User: How does a small helical binder grip loops that mix exposed backbone, greasy side chains and charged lysines? The target is the dihydrolipoyllysine-residue acetyltransferase component of a Pseudomonadota acetoin cleaving system.

Target sequence: MSGITPIVMPKWGLSMSEGTVVAWLVDVGDEIEVGTPILDVETDKIANAVEAPDPGVLRRKVASDGELLPVKALLGVMGGSDVSDADIDATSRPT

Starting binder: SPAARRRRANLEKIMEGDLEEWLEKNGPSEESLRRFREEMKEFVVDQGMGVSDKVVDEVFVRVSRRALARYRRRQ

A model of the two together, with the target as the first chain:
Amino acid sequence: MSGITPIVMPKWGLSMSEGTVVAWLVDVGDEIEVGTPILDVETDKIANAVEAPDPGVLRRKVASDGELLPVKALLGVMGGSDVSDADIDATSRPT
Amino acid sequence: SPAARRRRANLEKIMEGDLEEWLEKNGPSEESLRRFREEMKEFVVDQGMGVSDKVVDEVFVRVSRRALARYRRRQ
Repeated sequence: MSGITPIVMPKWGLSMSEGTVVAWLVDVGDEIEVGTPILDVETDKIANAVEAPDPGVLRRKVASDGELLPVKALLGVMGGSDVSDADIDATSRPT
Repeated sequence: SPAARRRRANLEKIMEGDLEEWLEKNGPSEESLRRFREEMKEFVVDQGMGVSDKVVDEVFVRVSRRALARYRRRQ
């Protein structure tokens, strides 16, 4: 999708299947550069920050602090400020 | 670069956790450690972590010293 970057739970180990969202490090509306830490995730083995894969604005927080989620679960949505709320919301819908 | 240093640091954290678990399951033989390194190289490619095989090997040298020392103390 043009200008939209979904943020998903990473796989941080050979046997990792899930992780806990510890805390968001940025807020909706923040302009974010590639590589900026945007939320902390903890597994049974490590804690580390998820980094922004593309530049843009954090448009939605989908995961909540404290939530245990599987690898690839949608955590949030980044996109350009010019992307409509409707397009952002379509990406944010739970499945 | 700063991005490269951060990717290396992330790999180090991941590898340390994985190697600790690997040693308990598979032991510390040369063959076991060779298999672990190959698994990590495949993993970094599969996850698109942006690190080379050379970086994996370098991180492994550092991580394995710590992990093997801890493993041997528990034996």

Reply: It has to cover nonpolar surface while giving buried polar groups partners to replace water. All structures and binding outcomes here are computed predictions, with no affinity measurements behind them.

User: What does the swap Arg6Tyr do to the binder?

Reply: Arg6, on the first helix, forms a salt bridge with target Glu51. Predicted binding is weaker with tyrosine, and no reliable pose emerges. Losing the charge pairing may contribute.

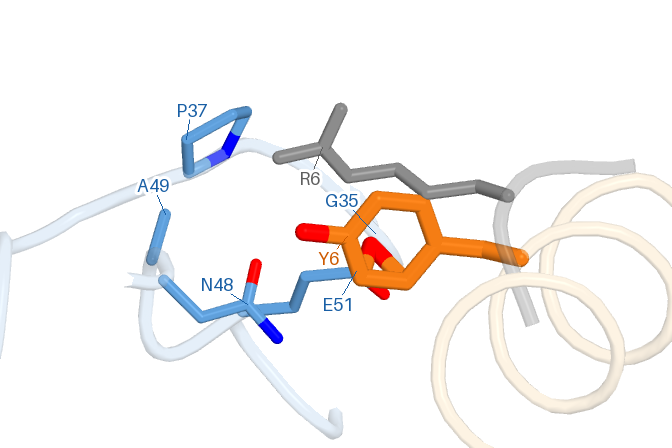
Arg6Tyr near target Asn48 and Glu51, with the old side chain gray, the new one orange and target residues blue. Throughout, dashed lines are the polar contacts of just the one model drawn; the text counts only contacts that most of the models share.

User: And Lys13Ala/Asp18Ile, on the same helix?

Reply: Lys13 grazes target Ile46, Ala47 and Asn48. Asp18 rests against target Gly13 and Leu14, hydrogen-bonding to the latter's backbone. This variant is far less likely to bind, by the model, and its placement is uncertain. Isoleucine's side chain cannot hydrogen-bond, a plausible cause, though either swap could matter.

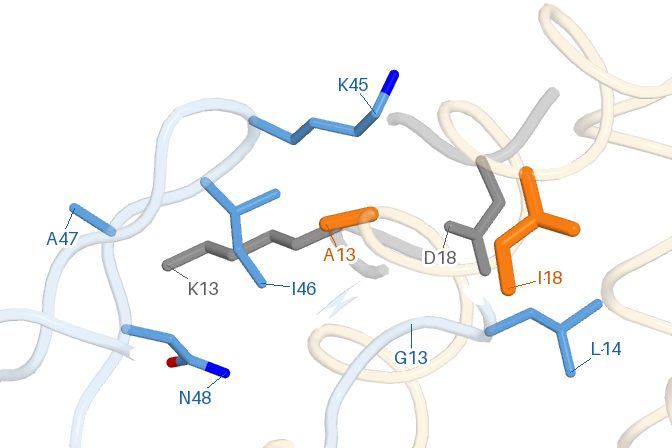
Lys13Ala/Asp18Ile beside target Gly13, Leu14 and Lys45 through Asn48.

User: What about Asn10Tyr/Phe43Tyr?

Reply: Asn10 hydrogen-bonds to target Asn48, while Phe43, on the second helix, lies along the target's Lys11–Leu14 loop. The modelled interaction gets weaker, with no dependable pose. Added bulk at either position could be responsible.

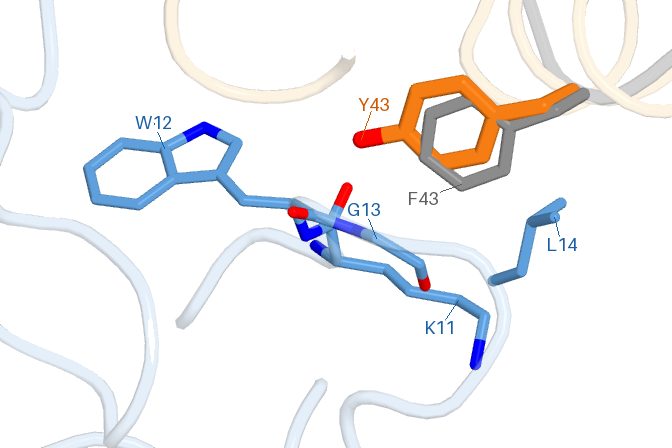
Phe43Tyr, overlaid on the parent's pose, beside target Lys11 through Leu14.

User: How does Gly17Ala/Glu38Ala fare?

Reply: Gly17, in the first helix, brushes target Lys45; Glu38, in the second, has no lasting target contact. The pair is predicted to be helpful and enters the parent sequence. Ala17 lightly touches target Lys45 and Ile46, and Ala38 stays uninvolved. Contacts explain little here, though alanine's preference for helices may steady the binder.

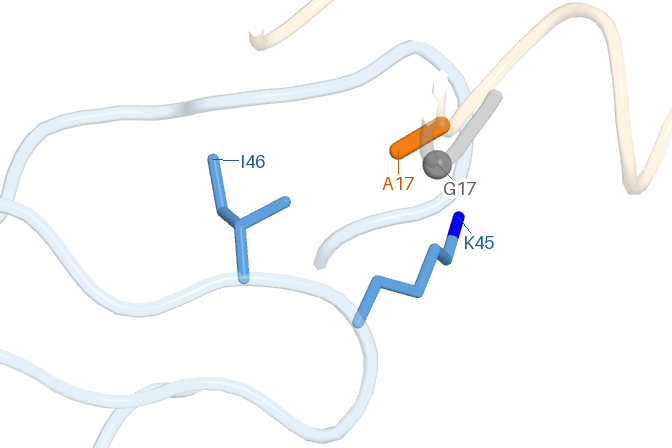
Gly17Ala next to target Lys45 and Ile46.

User: What happens with Phe36Met/Phe43Leu?

Reply: Both second-helix rings touch target Leu14, and Phe43 also meets target Lys11, Trp12 and Gly13. The variant is predicted to bind more tightly, so both swaps stay. Met36 keeps its contact, and Leu43 gives up only Trp12. Binder Ile14 and Ala17 settle against target Ile46 and Lys45, respectively, and binder Gln47 hydrogen-bonds to the target's Lys11 backbone. More flexible side chains may let the helices seat better, but neither swap earns individual credit.

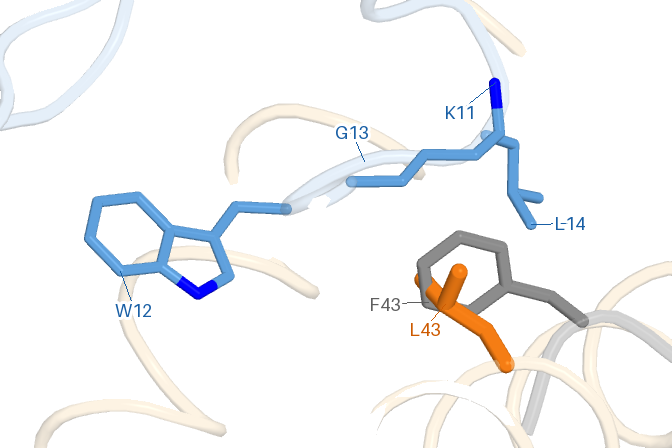
Phe43Leu against target Lys11, Trp12, Gly13 and Leu14.

User: And Glu21His?

Reply: Glu21, on the first helix, hydrogen-bonds to target Ser15 and pairs with the charge of target Lys45. Predicted binding is stronger, and His21 joins the parent sequence. It leans on Ser15, while binder Asp18 gains hydrogen bonds to that serine and binder Asn10 meets target Ile46. These gains may outweigh the losses: both salt bridges, from binder positions 6 and 21, and binder Lys13's bond to the target's Ala47 backbone.

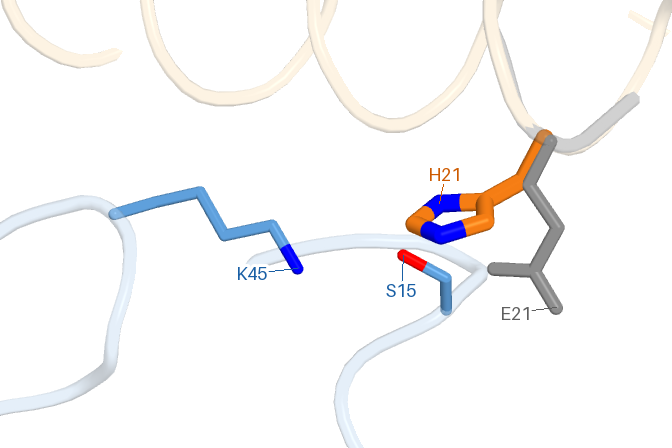
Glu21His near target Ser15 and Lys45, with the old binder overlaid on the new pose.

User: What does Asp18Phe do?

Reply: Asp18 now touches target Gly13 and Leu14 and hydrogen-bonds to Leu14 and Ser15. The swap is predicted to be very harmful, leaving no trustworthy pose. A large ring probably crowds this loop and strands its backbone without a polar partner.

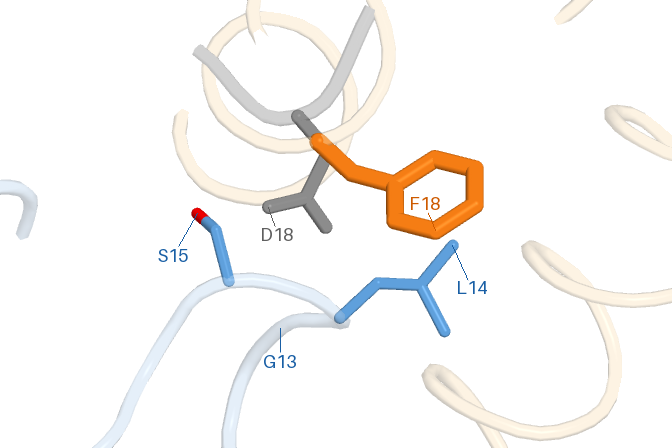
Asp18Phe, overlaid on the parent's pose, beside target Gly13, Leu14 and Ser15.

User: How about Asn10Met/Gln47Asn?

Reply: Asn10 contacts target Ile46; Gln47, on the second helix, touches target Lys11 and bonds to its backbone. The modelled interaction gets much weaker. Met10 reaches target Trp12 and Asn48, and Asn47 keeps the Lys11 contacts. Binder Asp18 loses target Ser15 and binder Met49 leaves target Trp12, although other polar contacts appear, including binder Arg6's salt bridge. This mixed picture does not clearly explain the drop.

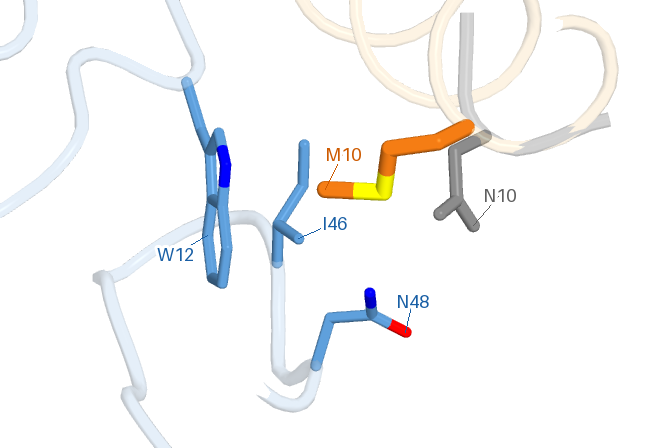
Asn10Met near target Trp12, Ile46 and Asn48, with the old binder overlaid on the new pose.

User: And Asp18Arg/Glu39Ala?

Reply: Asp18 holds the target's Gly13–Ser15 stretch, and second-helix Glu39 lies against target Leu14. The variant is predicted to bind far more weakly, with no convincing placement. Arginine is long and cannot accept hydrogen bonds as aspartate does, making it the likelier cause, though it is not isolated.

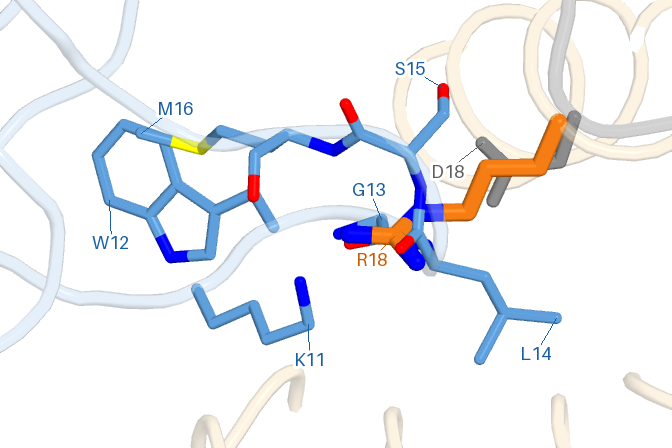
Asp18Arg, overlaid on the parent's pose, beside target Lys11 through Met16.

User: What comes of Asn10Leu/His21Glu?

Reply: Asn10 touches target Ile46, and His21 touches target Ser15. This variant is more likely to bind, by the model, and becomes the parent sequence. Leu10 nestles against target Trp12 and Asn48, and Glu21 recovers its earlier partners. Binder Arg6 regains its salt bridge and binder Lys13 bonds to target Ala47 and Asn48, while binder Asp18 releases target Ser15 and binder Ile14 leaves target Ile46. Only Leu10 distinguishes this sequence from the parent before His21, so leucine earns credit, probably for covering the tryptophan.

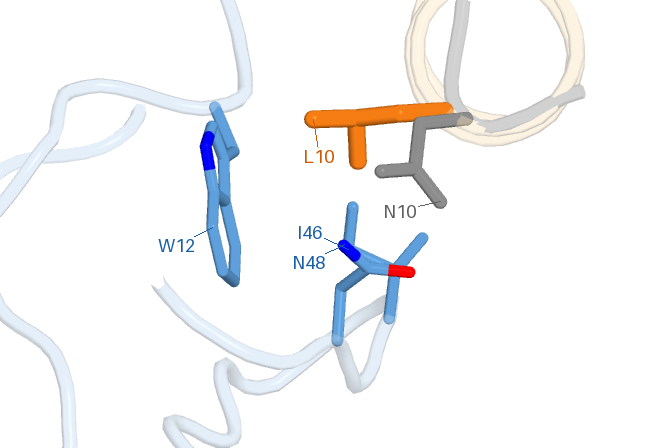
Asn10Leu near target Trp12, Ile46 and Asn48, with the old binder overlaid on the new pose.

User: What if Leu10Asn/Leu43Phe restores two starting residues?

Reply: Leu10 covers target Trp12 and Asn48; Leu43 meets target Lys11, Gly13 and Leu14. Predicted binding is much weaker. Asn10 bonds to Asn48 and Phe43 reaches Trp12, but hydrogen bonds from binder Lys13 to target Asn48 and binder Gln47 to target Lys11 disappear. The leucines may together position those neighbours better.

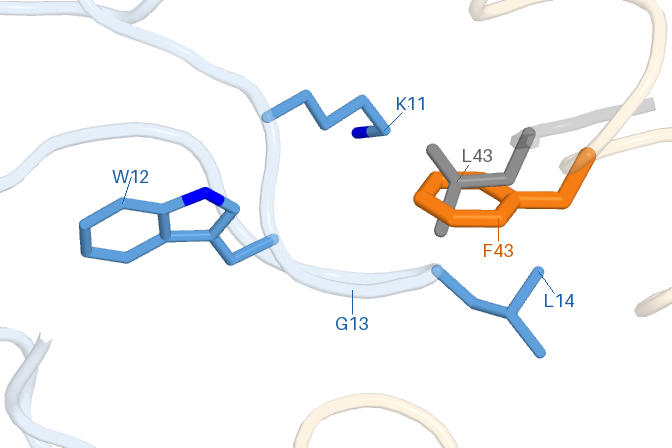
Leu43Phe beside target Lys11, Trp12, Gly13 and Leu14.

User: And Leu43Asn alone?

Reply: Leu43 sits against target Lys11, Gly13 and Leu14. Replacing it is predicted to be harmful. Asn43 only skims those residues, and binder Lys13 loses contact with target Ile46. The spot seems to need nonpolar surface that an amide cannot supply.

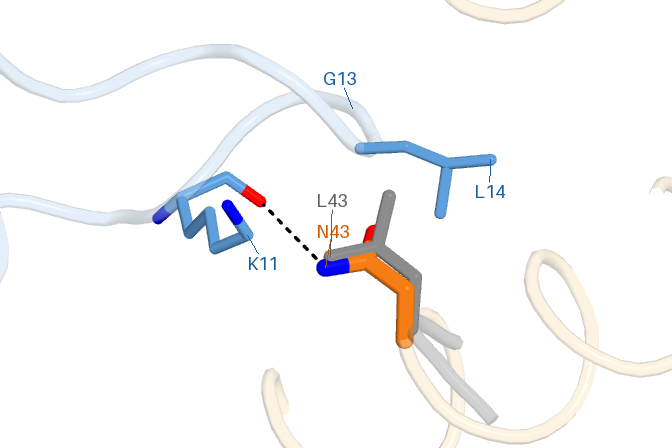
Leu43Asn facing target Lys11, Gly13 and Leu14.

User: Does Glu39Asp matter?

Reply: Glu39 rests on target Leu14. Predicted binding is about the same, and the parent sequence stands. Asp39 keeps the contact, suggesting that the extra length is unnecessary.

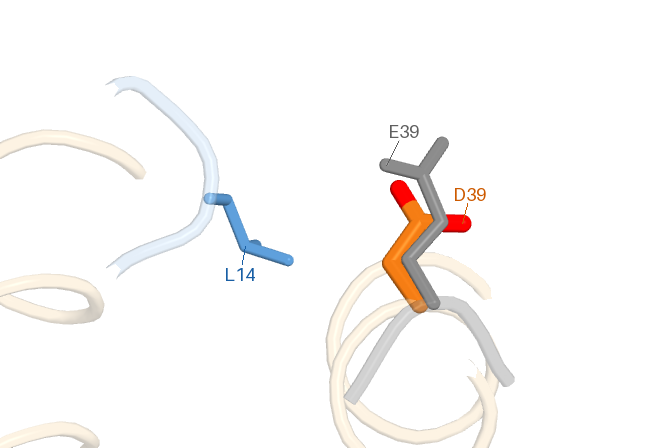
Glu39Asp beside target Leu14.

User: What about Glu21Gln?

Reply: Glu21 has a hydrogen bond to target Ser15 and a salt bridge to target Lys45. The swap is predicted to be harmless but brings no clear gain, so Glu21 stays. Gln21 hydrogen-bonds to both partners, implying that the charge is dispensable.

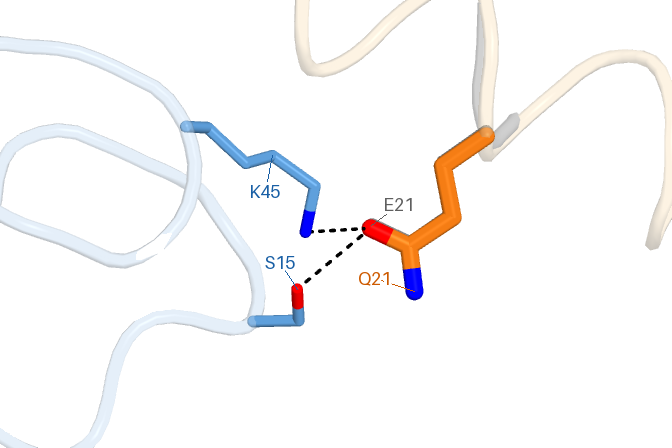
Glu21Gln with target Ser15 and Lys45.

User: How does Lys13Gln/Asp18Asn turn out?

Reply: Lys13 lies on target Ile46 and bonds to target Asn48 and the Ala47 backbone. Asp18 touches target Gly13 and bonds to the Leu14 backbone. The variant is predicted to bind much more weakly. Gln13 only grazes Ile46 and Ala47, while Asn18 bonds to the backbone of target Trp12 and Leu14. Binder Leu43 loses target Gly13, and binder Ile14 regains target Ile46. Lysine's lost bonds or aspartate's lost charge could each be the cause.

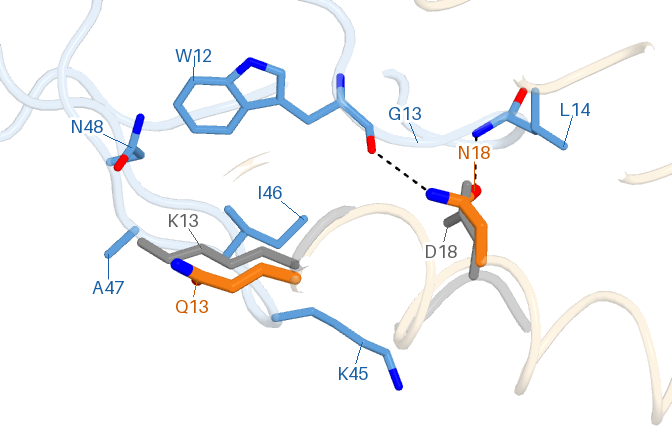
Lys13Gln/Asp18Asn near target Trp12 through Leu14 and Lys45 through Asn48.

User: And Glu39Asn?

Reply: Glu39 contacts target Leu14. The modelled interaction hardly changes, and the parent sequence is kept. Asn39 still touches that leucine, though binder Trp22 no longer does. Charge seems unimportant at position 39.

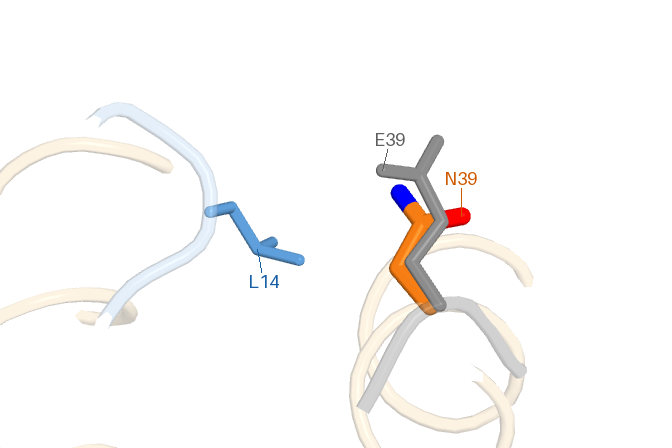
Glu39Asn next to target Leu14.

User: Which design comes out best, and what does this target want?

Reply: The best carries Asn10Leu/Gly17Ala/Phe36Met/Glu38Ala/Phe43Leu. Its predicted binding is far stronger than the starting binder's, with a confidently modelled interface.

Final binder: SPAARRRRALLEKIMEADLEEWLEKNGPSEESLRRMRAEMKELVVDQGMGVSDKVVDEVFVRVSRRALARYRRRQ

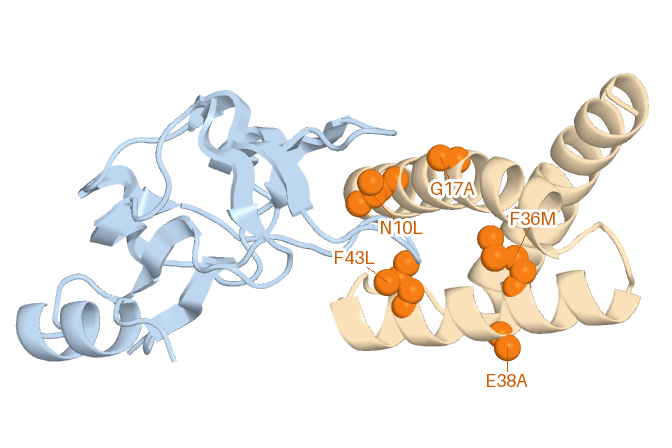
The whole final complex, with the target pale blue, the binder pale orange and side chains that differ from the start as orange spheres.

The predictions favor nonpolar cover for the target's Lys11–Leu14 loop. Binder Leu10 and Ile14 lie against target Trp12, while binder Trp22, Met40 and Leu43 surround target Leu14. Ala17 and Met36 accompany gains, but only in paired swaps.

They also favor polar partners for the target's backbone: binder Asp18 for Leu14, Lys13 for Ala47, and Gln47 for Lys11. Every variant replacing Asp18 fares far worse, though only phenylalanine is tried alone. Binder Arg6 is preferred over tyrosine opposite target Glu51. Position 21 accepts glutamate, glutamine or histidine, and position 39 accepts glutamate, aspartate or asparagine.

The predictions argue against bulk or loss of the carboxylate at binder position 18, asparagine at 43, and the tyrosine pair at 10 and 43.